The target was Immunity protein 26 from Ruminococcus.

Target sequence: MRRIVGNVGAFKLPNGEYGFGRIFKYADVAFYRHIGKNEKDLPKTEDYAFIVGVYNSSVSLMKYVEKRPYVTESEVTSPPTYIRDCISGEYSIYYANGDIVPSTYEECKNLEVCAVWELSHVIDRLMGDDKWQKCMAL

Starting minibinder sequence: MILHEKWVDRGDRKLLVVAFKEGDKYIVRVTEFANDGDGNLIPFYPSERIFDTRKEAEDLFNEVIQ

Here is the predicted structure of the unmutated complex.
């Protein structure tokens, strides 16, 4: 599908069930916690497992299933993510609008890491593969 | 213009360290990747340092790749 904010896409999981993602602003997609038995078994609520940046090629692999309207921009804006500078070890917070603000471990420890994911890695996380949790630990 | 490039394996992380010239500046870029052990890599937001001289960039490059 095309990257259009508010659109929901479906993708097939290895177990034959379906995952869903809602297109957010910028590069981000919110992946639902709900897993469907088929591509028409849509999530009933806006309950997301995680919200991450994904490549356009990954969005192209998703199949459009529904447009979900939103009232405010905040409804489709990712929460902040963290950056750990791998030269100094210093932390920063990356805001969805591109602002980067110096921060601390304590302020970053519960944030998603600032990264861009492929759909295959998103599927790994949805299927409970904990190797990605270990790889992303602070 | 790329001056130096090296992959550094840190276990569950890999680093791509690049020293390059852009205009009149010398840049060291370090991209950290999460490594799943099967060759699948997730790039994190890169770290950059910008220098006026090649020596400064090469000194940092050599420090990072240790």
């Amino acid at each position: 599908m095309r990257r259009i904010v508010g659109n929901v896409g479906a993708f097939k999981l290895p177990n034959g069930e379906y995952g869903f993602g809602r297109i957010f602003k910028y590069a981000d997609v919110a992946f639902y916690r709900h897993i469907g038995k088929n591509e028409k078994d849509l999530p009933k609520t806006e309950d997301y497992a995680f919200i991450v940046g994904v490549y356009n090629s990954s969005v192209s692999l998703m199949k459009y299933v529904e447009k979900r309207p939103y009232v405010t921009e905040s409804e489709v804006t990712s929460p902040p993510t963290y950056i750990r500078d791998c030269i100094s070890g210093e932390y920063s917070i990356y805001y969805a609008n591109g602002d980067i603000v110096p921060s601390t471990y304590e302020e970053c420890k519960n944030l998603e890491v600032c990264a861009v994911w492929e759909l295959s890695h998103v599927i790994d996380r949805l299927m409970g593969d904990d190797k990605w949790q270990k790889c992303m630990a602070l | 213009m790329i001056l130096h490039e090296k992959w550094v394996d840190r276990g569950d992380r890999k680093l791509l360290v690049v020293a390059f010239k852009e205009g009149d500046k010398y840049i060291v870029r370090v991209t950290e990747f999460a490594n799943d052990g099967d060759g699948n890599l997730i790039p994190f937001y890169p770290s950059e340092r910008i220098f006026d001289t090649r020596k400064e960039a090469e000194d940092l490059f050599n420090e990072v790749i240790q």

None of these binders was made or tested; every structure and every effect on binding was predicted.

## Step 1: I42Y/R49V

For I42Y/R49V, the predicted outcome was a loss of affinity against the starting design, the first parent. The binder's Ile42, in a loop, had rested against target Trp117, His121 and Trp132. Its Arg49, on strand 4, had formed a salt bridge with target Asp85 and leaned on Ile87. The variant could not be placed reliably on the target, and I could not separate the two mutations' effects.

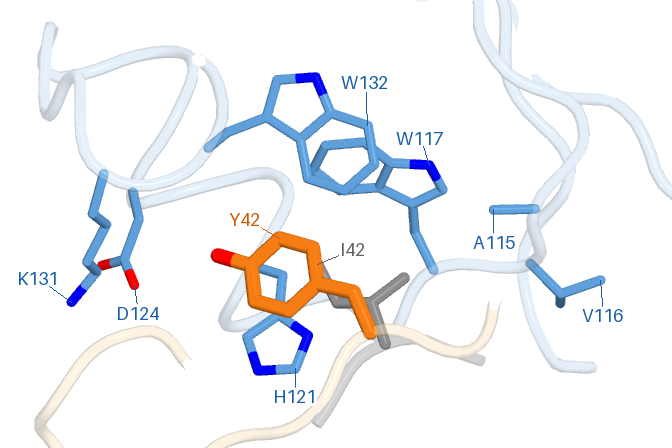
I42Y, with the old side chain in gray, the new in orange, and target residues including Trp117, His121 and Trp132 in blue. Dashes in these pictures mark polar contacts in a single prediction; the description keeps to bonds found in a majority of the models.

## Step 2: R49W

Relative to the parent, R49W made the modelled interaction much weaker. No dependable binding arrangement emerged. Tryptophan is bulky and neutral, so it probably could not replace a flexible arginine that both paired with target Asp85 and covered Ile87.

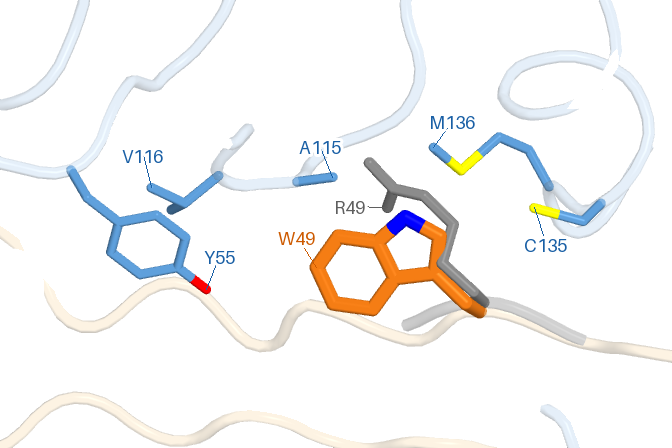
R49W, with the old binder laid onto the new pose and target Tyr55, Ala115, Val116, Cys135 and Met136 drawn.

## Step 3: N35A/R49M

The N35A/R49M variant's predicted affinity was far lower than the parent's, and its placement was again uncertain. The binder's loop residue Asn35 had made no lasting contact, which pointed to position 49. Methionine is long and flexible like arginine, but offered target Asp85 no charge.

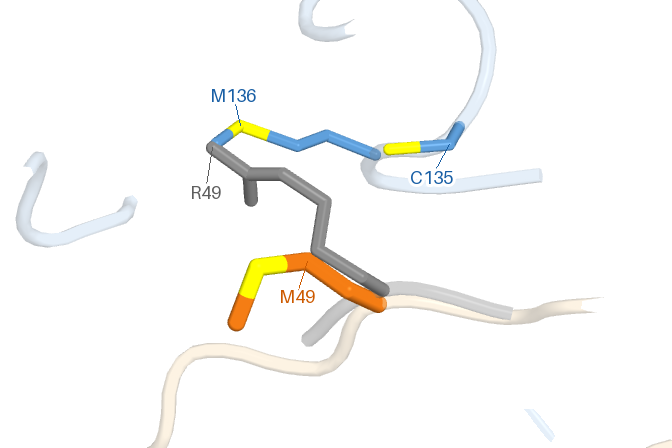
R49M, with the old binder superposed on the new pose, and target Cys135 and Met136.

## Step 4: E32Q/S47M

E32Q/S47M was predicted to lose affinity. On binder strand 3, Glu32 had formed a salt bridge with target Arg84; on strand 4, Ser47 had hydrogen-bonded to the backbone of target Cys86 and touched Ile87. Losing either the charge or the hydroxyl could have mattered, but the complex was too poorly defined to show new contacts.

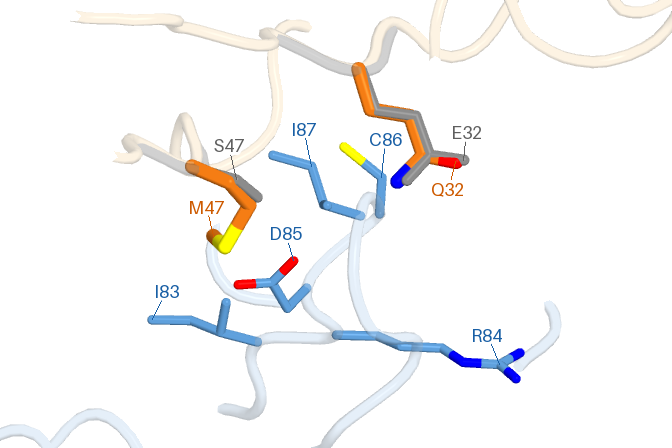
E32Q and S47M beside the target stretch from Ile83 to Ile87.

## Step 5: N40G/L41M

Compared with the parent, N40G/L41M strengthened the modelled interaction, and this variant became the parent. In the binder's loop, Asn40 had lain against target His121, while Leu41 had no regular partner. Gly40 and Met41 each only grazed that histidine, so the contacts did not explain the gain. Glycine may have let the loop bend more comfortably, though neither mutation was tried alone.

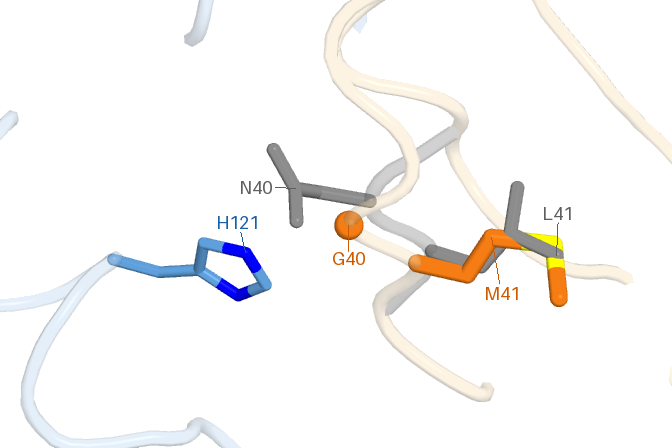
N40G and L41M near target His121.

## Step 6: Y45R

With Y45R, computed affinity fell far below the parent's. The binder's loop residue Tyr45 had sat against target Ile83, Tyr94, Ile100 and Cys114. Arginine kept only Ile83 and Cys114, and a backbone hydrogen bond between binder Pro43 and target Val116 also went. This largely hydrophobic patch presumably suited a broad ring better than a thin, charged chain.

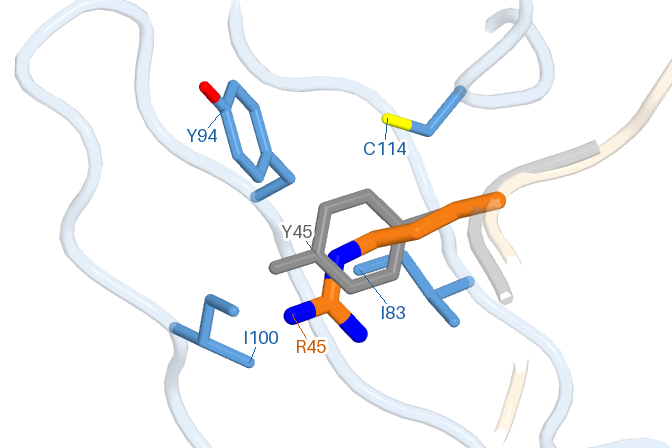
Y45R with target Ile83, Tyr94, Ile100 and Cys114.

## Step 7: A34T/D38Y

For A34T/D38Y, the prediction was a loss of affinity. On binder strand 3, Thr34 kept alanine's contact with target Cys135 and added Trp132. In the loop, Tyr38 brushed target Lys131, where Asp38 had made no steady contact. The backbone bond from binder Pro43 to target Val116 disappeared, so a disturbed loop may have outweighed the extra packing.

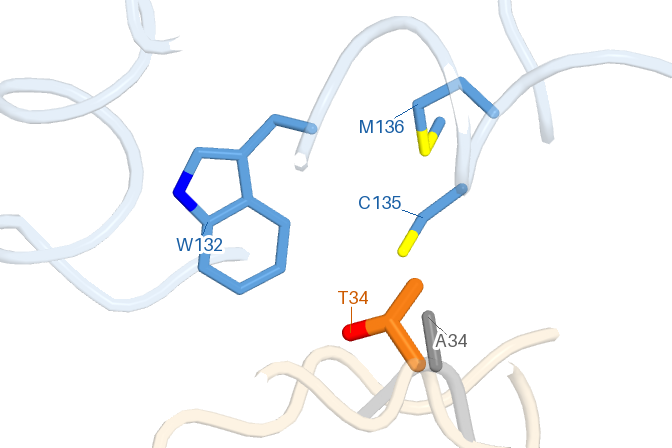
A34T beside target Trp132, Cys135 and Met136.

## Step 8: E32K/A34D

Against the parent, E32K/A34D greatly weakened the predicted interaction. Binder Lys32 pressed on target Cys86, which Glu32 had only skimmed in this parent, and binder Asp34 touched target Trp132 as well as Cys135. Added contact thus did not help. I suspected the charges: a carboxylate against nonpolar side chains, a lysine in the neighborhood of target Arg84, or both.

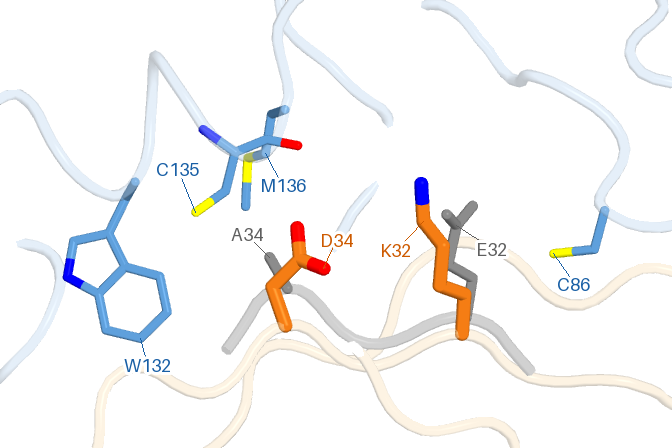
E32K and A34D with target Cys86, Trp132, Cys135 and Met136.

## Step 9: F44L/R49Y

The F44L/R49Y variant's expected affinity was lower than the parent's. In the binder's loop, Leu44 kept phenylalanine's contact with target Val113 but lost Ala115. Tyr49 still met target Asp85 and Ile87, with a hydrogen bond replacing the salt bridge.

Elsewhere, binder Val30 and Ser47 left target Ile87 as binder Val64 reached it. Binder Ala34 lost target Cys135, and binder Ile42 gained target Met136. Given the earlier steps, the missing charge at position 49 seemed the likelier cause.

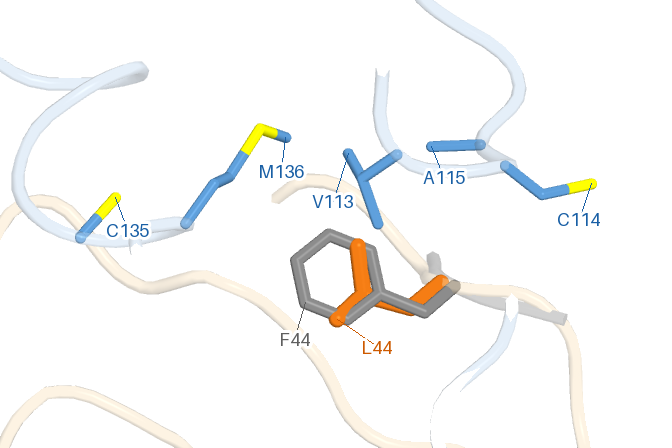
F44L in the double mutant, with target residues including Val113, Ala115 and Met136.

## Step 10: F44L

F44L alone gave a predicted gain of affinity and was carried forward. Leu44 again touched only target Val113. Binder Ala34 shifted from target Cys135 to Met136, which binder Ile42 also reached, although binder Pro43 lost its backbone bond to target Val116. The smaller side chain may have let its neighbors close around that methionine. The result also pinned the previous step's loss on R49Y.

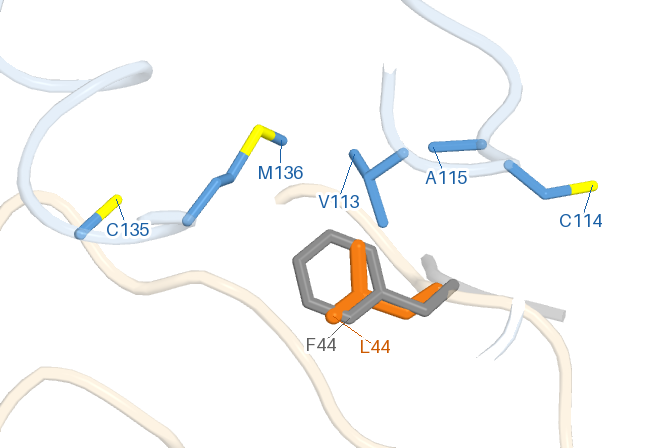
F44L alone, with target Val113, Cys114, Ala115, Cys135 and Met136.

## Step 11: L44S/S47Y

Relative to the new parent, L44S/S47Y made the computed interaction far weaker, leaving no trustworthy placement. Ser44 lacked the hydrophobic bulk that had met target Val113, while Tyr47 put a large ring where a small serine had bonded to the backbone of target Cys86. Either could have spoiled the fit.

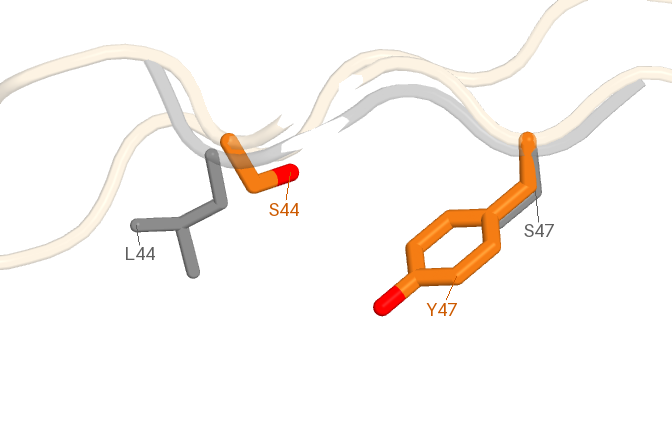
L44S and S47Y, with the old binder laid onto the new pose and no target residue near enough to draw.

## Step 12: D12N/D36P

The D12N/D36P variant's predicted affinity exceeded the parent's, and both loop mutations were kept. Binder Asn12 touched target Cys135 as aspartate had. Pro36 gave up Asp36's salt bridge to target Lys131, but stayed against Lys131 and Trp132 and added Cys135. Meanwhile, binder Asp38 took over the salt bridge. Proline may have stiffened the loop while its neighbor preserved the charge pair, though Asn12 could also have contributed.

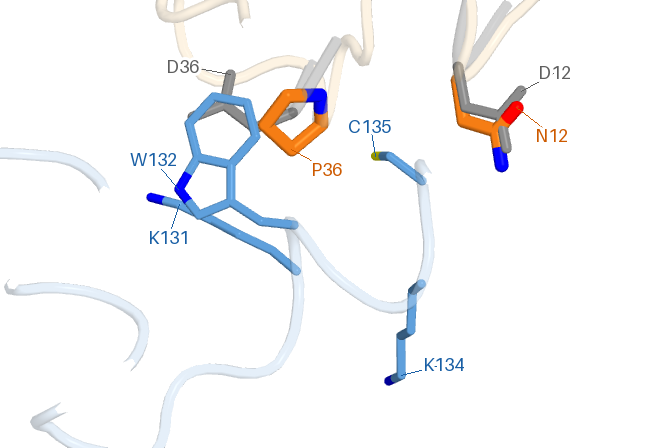
D12N and D36P with target Lys131, Trp132, Lys134 and Cys135.

## Step 13: R13A

For R13A, the prediction was essentially no change in affinity, and the parent stayed. On binder strand 2, Arg13 had hydrogen-bonded to the backbones of target Cys135 and Met136 and lain against the latter, but it also sat near the like-charged target Arg84. Alanine lost all of this, so relief from repulsion perhaps offset the missing bonds. Binder Tyr45 also gained a backbone bond to target Cys114, while binder Glu32 left target Cys86.

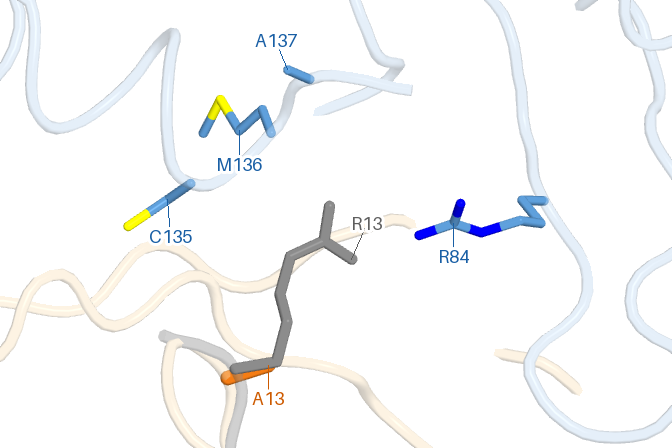
R13A with target Arg84, Cys135, Met136 and Ala137.

## Step 14: P36D/R49K

Compared with the parent, P36D/R49K weakened the modelled interaction. Binder Asp36 reclaimed the salt bridge to target Lys131 from its neighbor Asp38, but lost proline's contact with target Cys135. Lys49 still touched target Ile87 yet did not pair with Asp85. The reversal at 36 confounded the result, but positive charge alone seemed insufficient for that bridge, which may need arginine's reach and forked tip.

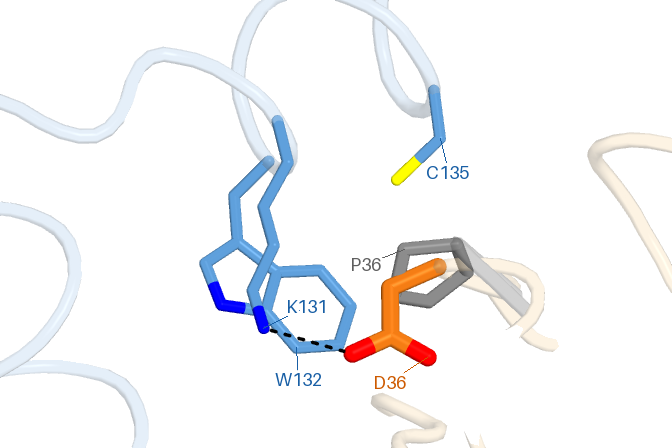
P36D beside target Lys131, Trp132 and Cys135.

## Step 15: Y45L/L60N

The computed affinity of Y45L/L60N was much lower than the parent's. Leu45 retained only Ile83 of the target patch that tyrosine had covered. On the binder's helix, Asn60 lost leucine's contact with target Ile87. Both mutations removed hydrophobic packing, and both plausibly contributed.

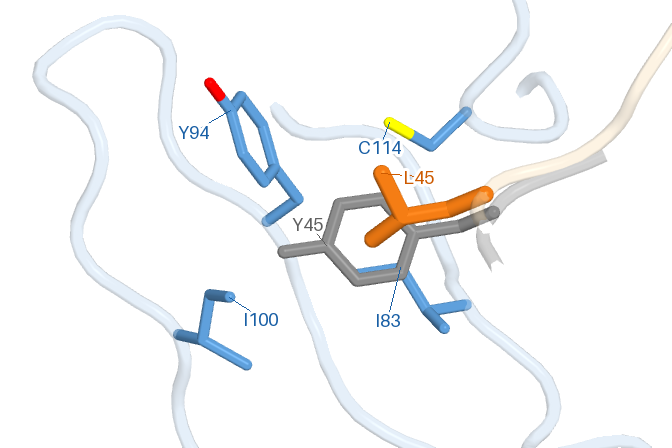
Y45L with target Ile83, Tyr94, Ile100 and Cys114.

## Step 16: I42F/R49N

I42F/R49N brought a large predicted loss of affinity. Phe42 added target Ala115 and Val116 while leaving His121, and the short Asn49 lost target Asp85 and scarcely reached Ile87.

The surroundings rearranged too. Binder Ala34 traded target Trp132 and Met136 for Cys135, and that methionine lost its bond to binder Arg13 while meeting binder Leu44. Binder Ser47 picked up a hydrogen bond to target Asp85, probably a poor substitute for the salt bridge. Phenylalanine's own effect remained unknown.

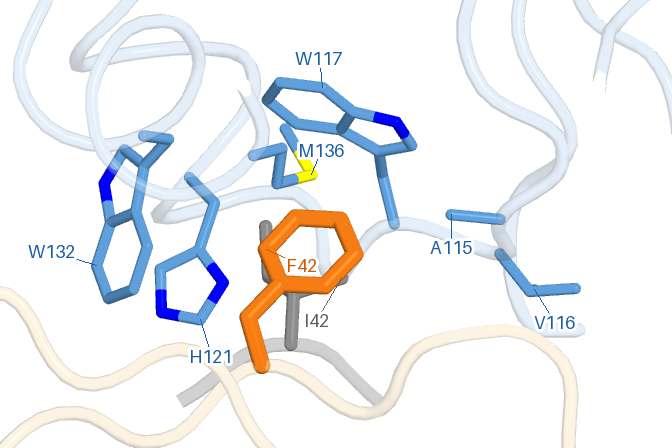
I42F among target Ala115, Val116, Trp117, His121, Trp132 and Met136.

## Step 17: R13W/Y45I

Relative to the parent, R13W/Y45I made the predicted interaction weaker. Trp13 lost arginine's hydrogen bonds and merely brushed target Cys135, which binder Pro36 no longer touched. Ile45 held target Ile83 and Cys114 but missed Tyr94 and Ile100. Since alanine had been tolerated at 13, I suspected the lost tyrosine ring, though tryptophan's bulk could have carried its own cost.

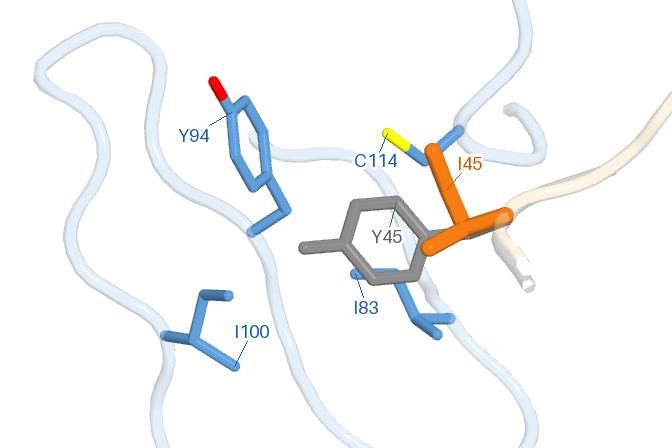
Y45I with target Ile83, Tyr94, Ile100 and Cys114.

## Step 18: A34F/G39D

The A34F/G39D variant's expected affinity was about the same as the parent's, and it was not kept. Phe34 retained target Trp132 and Met136 and added Val113, Trp117 and Cys135. In the binder's loop, Asp39 grazed target His121, whereas glycine had lacked a steady partner. However, binder Arg13 lost its bond to target Met136, binder Ile42 left that methionine, and binder Asp38 lost its bridge to target Lys131. Gains and losses apparently cancelled.

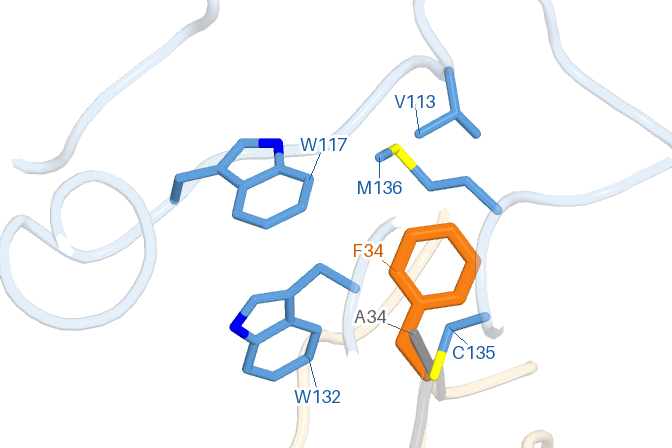
A34F among target Val113, Trp117, Trp132, Cys135 and Met136.

## Step 19: R13W/R49I

For R13W/R49I, the predicted outcome was a loss of affinity. Trp13 only skimmed target Cys135 and Met136, and binder Asn12 and Pro36 both came away from that cysteine. Ile49 kept target Ile87 but could not pair with Asp85, which instead accepted a hydrogen bond from binder Ser47. Losses at either site could have accounted for the drop.

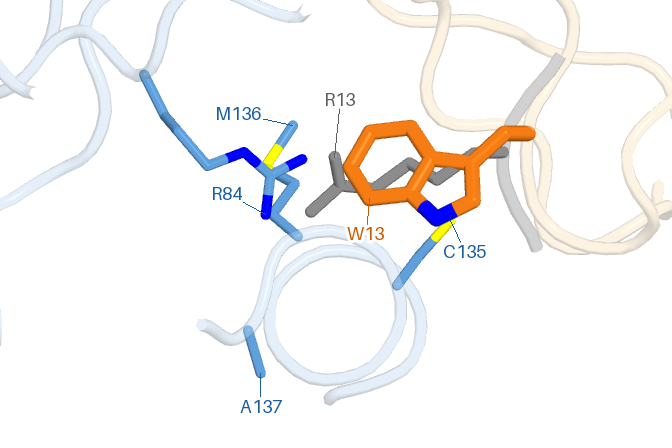
R13W with target Arg84, Cys135, Met136 and Ala137.

## The final design

The best design was the parent from step 12, carrying D12N/D36P/N40G/L41M/F44L. Its predicted binding was far better than the starting design's, and its modelled interface was well defined.

Final sequence: MILHEKWVDRGNRKLLVVAFKEGDKYIVRVTEFANPGDGGMIPLYPSERIFDTRKEAEDLFNEVIQ

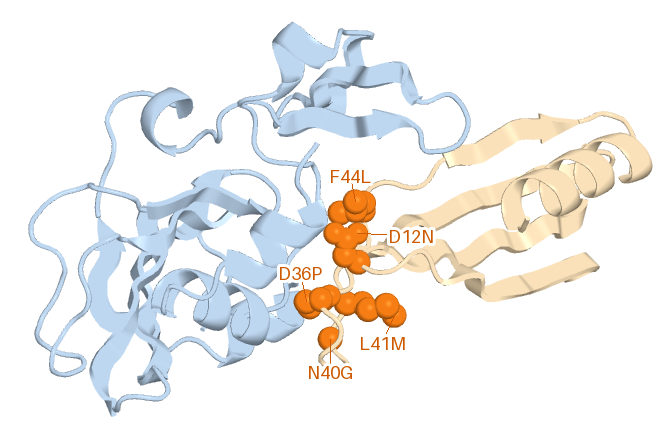
The final complex, with the target pale blue, the binder pale orange, and side chains that differ from the start as orange spheres.

## What this target wanted from a binder

The predictions most clearly favored keeping the binder's Arg49 and Tyr45. Arginine paired with target Asp85 while covering Ile87, and tyrosine spanned target Ile83, Tyr94, Ile100 and Cys114. Every variant replacing either fared worse, although only R49W and Y45R were tried as single mutations.

Nearby, the favored design kept binder Glu32 against target Arg84, a small Ser47 bonded to the backbone of target Cys86, and hydrophobic binder Val30 and Leu60 on target Ile87. Support for these came only from contacts or paired mutations.

The predicted gains all arose in the binder's loops: leucine over phenylalanine at 44, Gly40 with Met41, and Asn12 with Pro36. In that design, the nonpolar Ala34, Pro36 and Ile42 covered the target surface around Trp132, Cys135 and Met136, while binder Asp38 paired with target Lys131. Binder position 13 tolerated alanine, and 34 tolerated phenylalanine alongside G39D, neither with benefit.

The predictions disfavored variants that removed the acid at 32, put polar side chains at 34, 44 or 60, or added bulk at 47, though each carried a second mutation. Extra contacts were no guarantee of better predicted binding, particularly when an existing charge pair was lost.